Nanobody design against a bacterial polymerase beta nucleotidyltransferase domain

This site poses a problem of mixed chemistry. Much of it is lined with aspartates and glutamates, which are costly to shield from water without a polar partner, while a neighbouring stretch offers leucine, proline and tyrosine. A nanobody has to accommodate both surfaces on the target, a bacterial polymerase beta nucleotidyltransferase domain-containing protein.

Target sequence: MQIIADTLRPYAKKITTIGLFGSRATGTYRENSDIDLVLYGTLDENDVDHLHTLFEESSLPVKVDVMAYHLIDYPPLKAHVTAVMRPLFSKGNDFDPL

Starting nanobody: QVQLVESGGGLVQAGGSLRLSCAASRRLSIRYYMAWFRQAPGKEREFVAKISLRDDETTYGDSVKGRFTISRDKGKNTVYLQMDSLKPEDTAVYYCAAFHELFDSENPDEAQYWGQGTQVTVSS

Structure prediction before any mutation:
Amino acid sequence: MQIIADTLRPYAKKITTIGLFGSRATGTYRENSDIDLVLYGTLDENDVDHLHTLFEESSLPVKVDVMAYHLIDYPPLKAHVTAVMRPLFSKGNDFDPL
Amino acid sequence: QVQLVESGGGLVQAGGSLRLSCAASRRLSIRYYMAWFRQAPGKEREFVAKISLRDDETTYGDSVKGRFTISRDKGKNTVYLQMDSLKPEDTAVYYCAAFHELFDSENPDEAQYWGQGTQVTVSS
């Protein structure tokens, strides 16, 4: 998680909540499963593109995928994310590492 | 948000080859499939081929298996369809599509993104 937090740090002011979705949120994951992050806040599409590059270049042993919640433009996908998302960190509580 | 743009269509003689390209305007998540569909006049869109962006695993429709090859270039956000041994029955508009893996990538109604299509015409 520290590598994930370090990777997100350039965008900390544009992120209000970091959430999990996919198999890690639903409890169906394996240890080597990819990590699916959904980011709430004000990220734009260029920010998301850059984050994909940063995670690809990171030293993490598993792949990390990122999405910006407000940029999801396919309603069935957005509904799925809303239903299964688990928050990891939010500003103003026990998480402000960014 | 993602625009898909096909290119490489045209007129070719039966037995010939074409290579189609589909460029995505932005990187898609590894949780997506990129797929090719085709639509002949008066017919429904038919699944042709798909490739997983996670592991490059490929699947082909029965009518093209052994003749068509889907591949991609990670660095260019581009997916290709190499079409060999073309037949007049392959004449159609070919569409690039993108699907999140949560949805049925062989059902055209479940695609998140579509290209505008490129015409392939195979003369006898």

All structures and binding effects here are computed and would need confirming by experiment. Residues are numbered sequentially along each chain, not by an antibody scheme. Each design changes the template, the best nanobody so far, and is compared with it. Residues belong to the nanobody unless marked as the target's.

Design 1. For F103->L, predicted binding to the target is lower. In CDR3, F103 rests against target Y74, P76 and L77, and with leucine the complex cannot be placed reliably. This patch may need a broad, flat ring as well as hydrophobicity. The template stays.

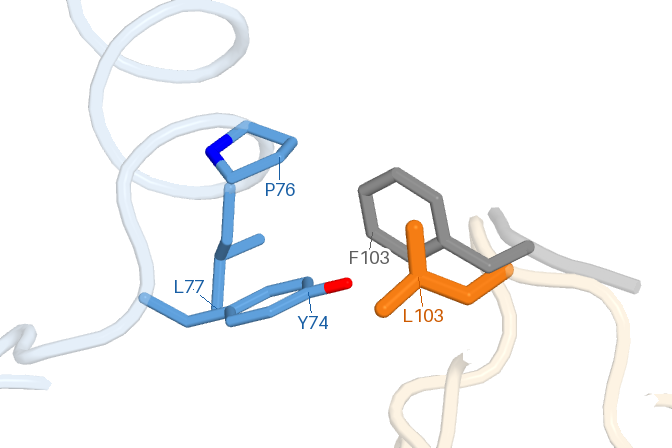
F103->L beside target Y74, P76 and L77, with the old side chain gray, the new one orange and target residues blue. The close-ups each come from a single predicted structure, whose polar contacts are dashed; the text counts only contacts that most of the models share.

Design 2. Here F103->G/Y113->K is examined. Predicted binding is diminished by it. Glycine removes the ring from the same patch, and lysine replaces a CDR3 tyrosine that lies against target D73 and hydrogen bonds to it. No dependable binding mode emerges, the two effects cannot be separated, and neither change is kept.

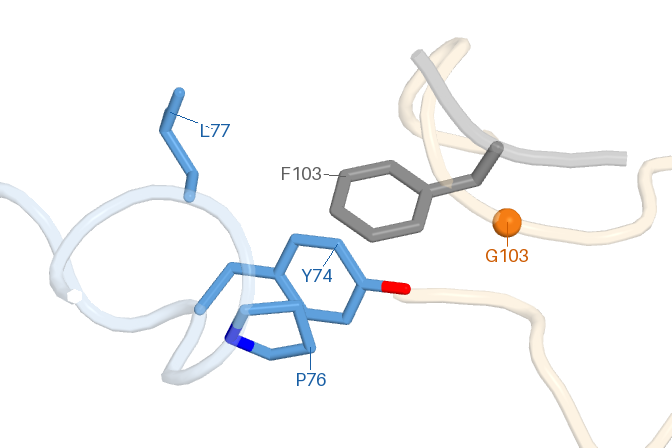
F103->G with target Y74, P76 and L77.

Design 3. Bottom line on R27->Q: poorer predicted binding. R27, in CDR1, touches target H52 and forms a salt bridge with target E56. Glutamine is shorter and neutral, so it probably cannot replace that pairing, and the modelled placement becomes uncertain. Arginine stays.

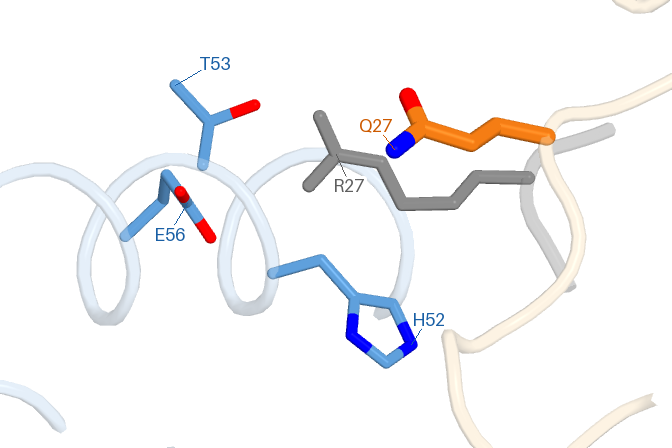
R27->Q with target H52, T53 and E56.

Design 4. For D109->N, predicted binding is about steady. This CDR3 aspartate only grazes target Y74, and asparagine makes no consistent contact. Charge seems to matter little in this swap at the rim, and the template is unchanged.

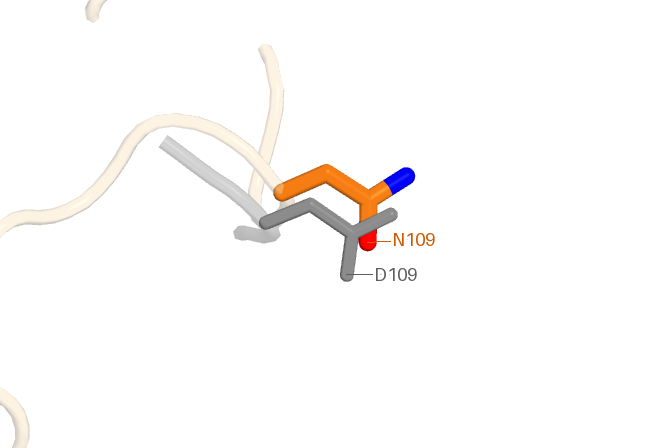
D109->N, with no target residue near enough to draw.

Design 5. Here I30->F is examined. Predicted binding is greatly enhanced by it. In CDR1, I30 reaches only target K63, whereas phenylalanine spreads across target D34, K63, V64 and D65. Charged residues also have backbone and aliphatic carbons to pack against, and the ring probably covers these better. This becomes the template.

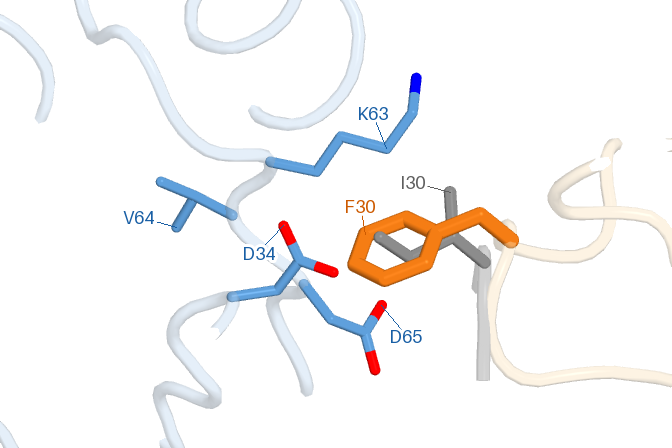
I30->F with target D34, K63, V64 and D65.

Design 6. Bottom line on R27->I/R31->Y: much poorer predicted binding. In this template, R27 pairs with target E56 and hydrogen bonds to target T53 and the backbone of target D49. Its CDR1 neighbour R31 pairs with target D36 and leans on target D65. With both positive charges gone from this acidic face, no reliable complex is found, though neither loss can be singled out. Both changes are dropped.

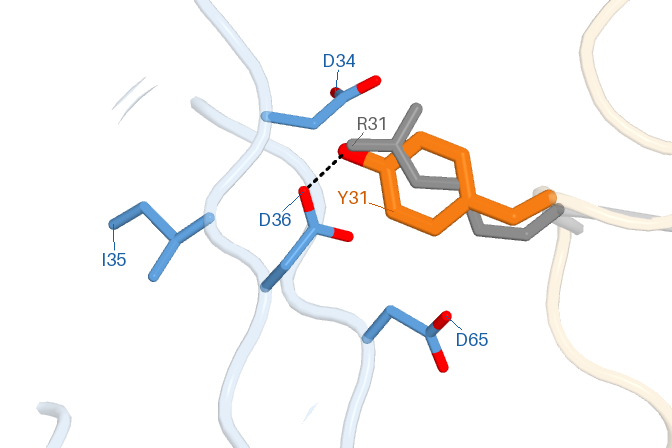
R31->Y with target D34, I35, D36 and D65.

Design 7. For R31->K/D109->N, predicted binding is higher. Lysine keeps the salt bridge to target D36 and the packing on target D65, and adds a salt bridge to target D34. N109 still only brushes target Y74, while E101 in CDR3 now sits near the like charge of target D34. Since D109->N alone was neutral on an earlier template, lysine is the likelier source of the gain, but it is not tested alone. Both changes enter the template.

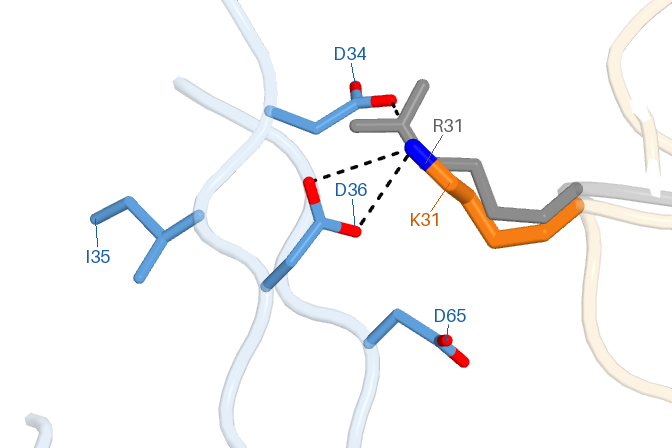
R31->K with target D34, I35, D36 and D65.

Design 8. Here Y32->R is examined. Predicted binding is sharply diminished by it. Y32, in CDR1, scarcely meets target L77, arginine finds no lasting partner, and Q112 loses its hydrogen bond to target D73. The direct contacts do not explain so large a drop; the tyrosine may support the shape of the loops. Y32 stays.

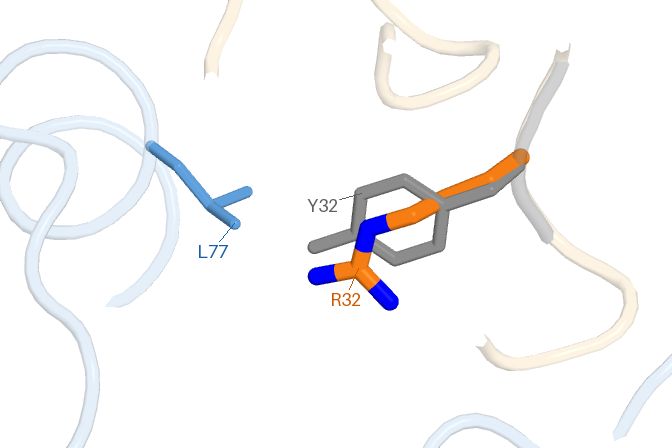
Y32->R with target L77.

Design 9. Bottom line on F30->I/N109->R: much poorer predicted binding. Position 30 shrinks back to touching only target K63, and R109 remains at the edge of target Y74. Q1 swaps its backbone hydrogen bond to target D73 for a side-chain one, and E101 is no longer close to target D34. Design 5 suggests that losing the ring accounts for much of the drop, although arginine may contribute. Neither change is kept.

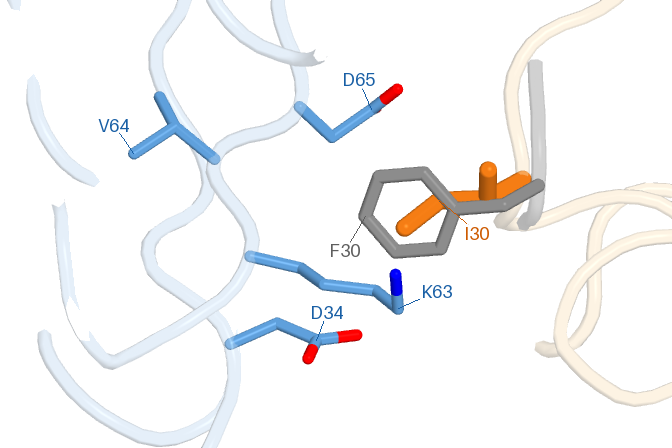
F30->I with target D34, K63, V64 and D65.

Design 10. For A111->Y, predicted binding is lower. Like alanine, tyrosine at this CDR3 position hardly reaches target Y74. N109 gains a backbone hydrogen bond to that residue, but Q1 loses its own to target D73. The added bulk may disturb nearby contacts without supplying useful packing, and alanine stays.

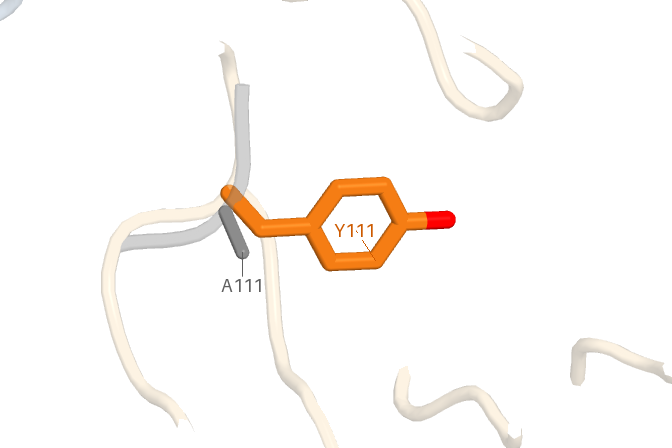
A111->Y, with no target residue near enough to draw.

Design 11. Here F30->W is examined. Predicted binding is diminished by it. Tryptophan covers the same target residues, D34, K63, V64 and D65, and R27 even gains a hydrogen bond to the backbone of target D49. These contacts leave the decline unexplained, though the larger ring may fit less comfortably. F30 stays.

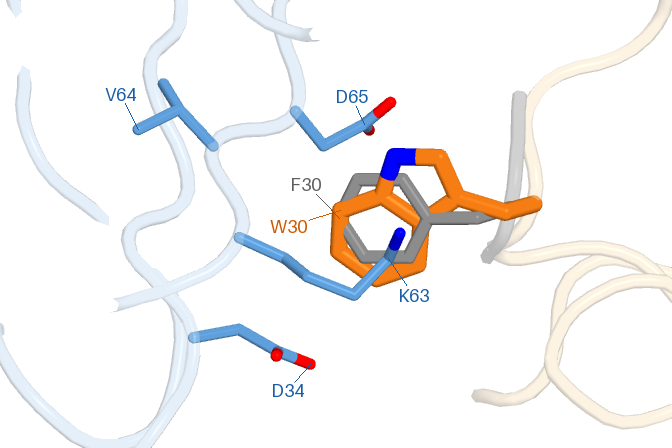
F30->W with target D34, K63, V64 and D65.

Design 12. Bottom line on R27->Y/K31->Y: much poorer predicted binding. The template's R27 engages target T53 and E56, and K31 pairs with target D34 and D36. Tyrosines can donate hydrogen bonds but cannot balance these acids' charges, which may be why the complex has no trustworthy placement. As in design 6, the two positions change together, and both changes are dropped.

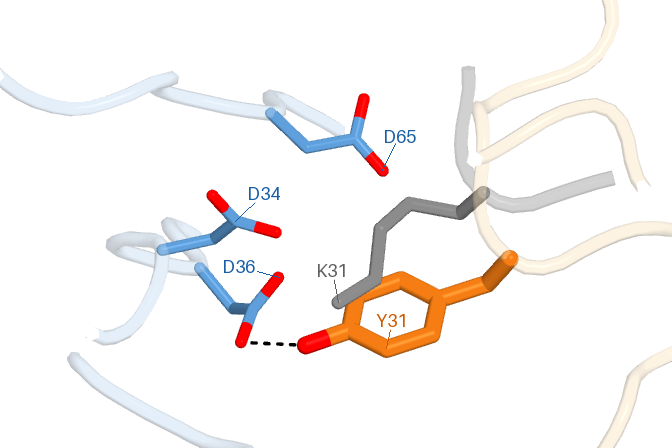
K31->Y with target D34, D36 and D65.

Design 13. For H100->L, predicted binding is much lower. H100, in CDR3, sits against target L77, yet leucine leaves the binding mode unresolved despite that hydrophobic neighbour. Histidine's shape or polar nitrogens may matter in ways the contacts do not show. The template stays.

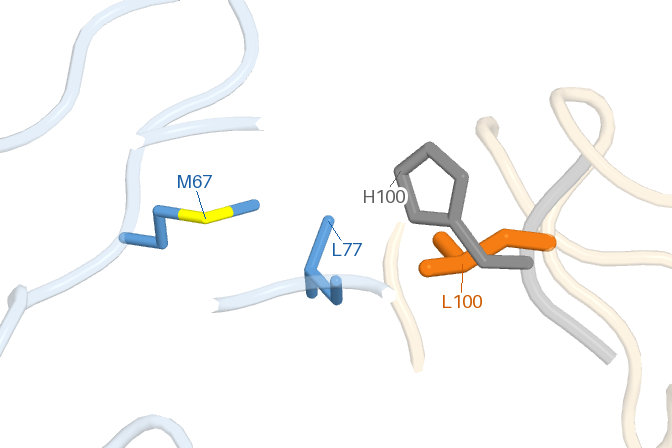
H100->L with target M67 and L77.

Design 14. Here R27->N/H100->F is examined. Predicted binding is sharply diminished by it. Asparagine gives up arginine's bonds to target T53 and E56 and holds no steady contact. F100 touches target M67 as well as L77, while Q1 loses its backbone hydrogen bond to target D73. Any benefit from that extra packing does not rescue the pair, and phenylalanine cannot be judged separately. Neither change is kept.

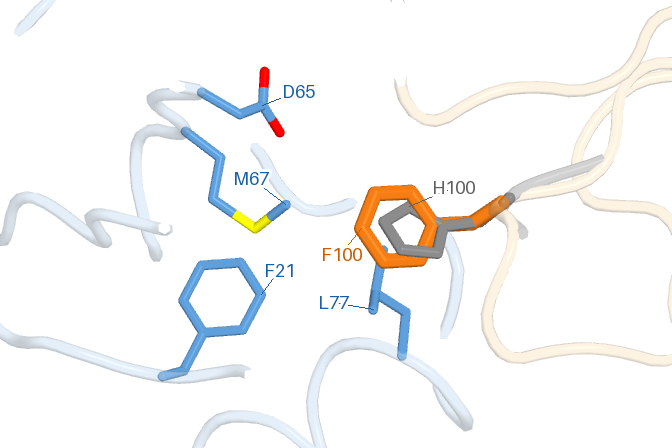
H100->F with target F21, D65, M67 and L77.

Design 15. Bottom line on S29->Y: improved predicted binding. In CDR1, S29 hydrogen bonds to target D65; tyrosine instead hydrogen bonds to target D49 and lies against target D49 and H52. R27 takes over the salt bridge to target D49 from R26 and also bonds to that residue's backbone, while H100 gains contact with target M67. A ring with a polar tip plausibly suits this helix by covering surface while satisfying an acid. This becomes the template.

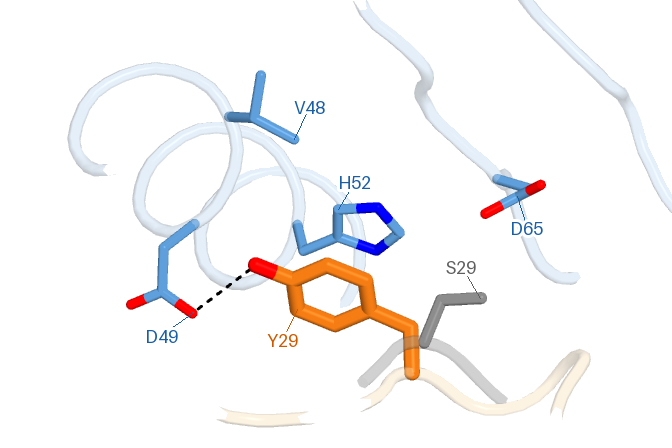
S29->Y with target V48, D49, H52 and D65.

Design 16. For Y29->S/F30->S, predicted binding is much lower. S29 returns to target D65, and S30 only skims target D34 and D65. The salt bridge to target D49 reverts from R27 to R26, H100 leaves target M67, and E101 is no longer near target D34. The drop fits the loss of both rings' packing, although their shares are unknown. The template stays.

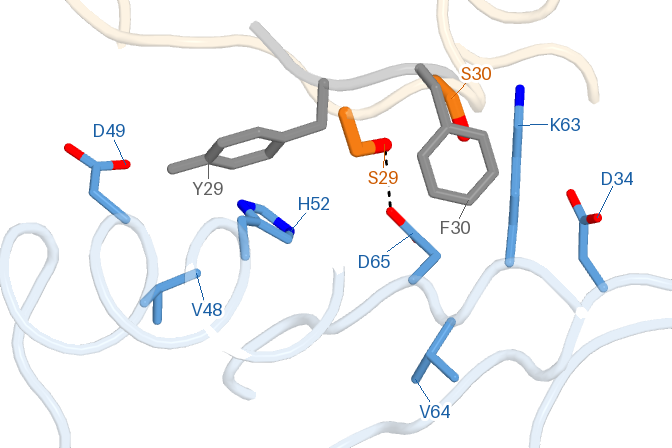
Y29->S/F30->S with target D34, V48, D49, H52, K63, V64 and D65.

The best nanobody overall is design 15, which carries S29->Y/I30->F/R31->K/D109->N and is predicted to bind far better than the start, with a confidently modelled interface.

Final nanobody: QVQLVESGGGLVQAGGSLRLSCAASRRLYFKYYMAWFRQAPGKEREFVAKISLRDDETTYGDSVKGRFTISRDKGKNTVYLQMDSLKPEDTAVYYCAAFHELFDSENPNEAQYWGQGTQVTVSS

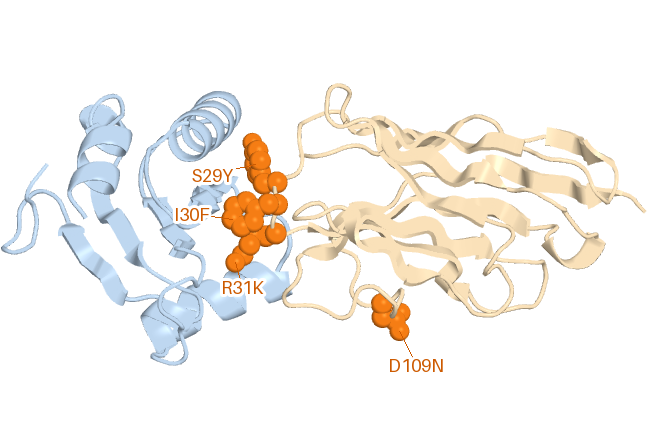
The final complex, with the target pale blue, the nanobody pale orange and side chains that differ from the start as orange spheres.

On the target's acidic face, the predictions favor a CDR1 that combines positive charges with well-fitted rings. That means arginine at 27 for target D49 and E56, and a positive residue at 31, probably best lysine, for target D34 and D36. Between them, tyrosine at 29 suits target D49 and H52, and phenylalanine at 30 suits target D34 and K63 to D65, outperforming both isoleucine and tryptophan.

In CDR3, the predictions favor phenylalanine at 103 for target Y74, P76 and L77, and histidine at 100 for target M67 and L77. The modelled interface also includes salt bridges from R26 to target E45 and from R54 to target D34, L102 against target H80, and hydrogen bonds from Q1, Q112 and Y113 to target D73, though none of these is tested alone. The predictions argue against stripping charge from CDR1, replacing the rings at 100 or 103 with leucine, putting tyrosine at 111, or trading Y32 for arginine, however little that tyrosine touches the target.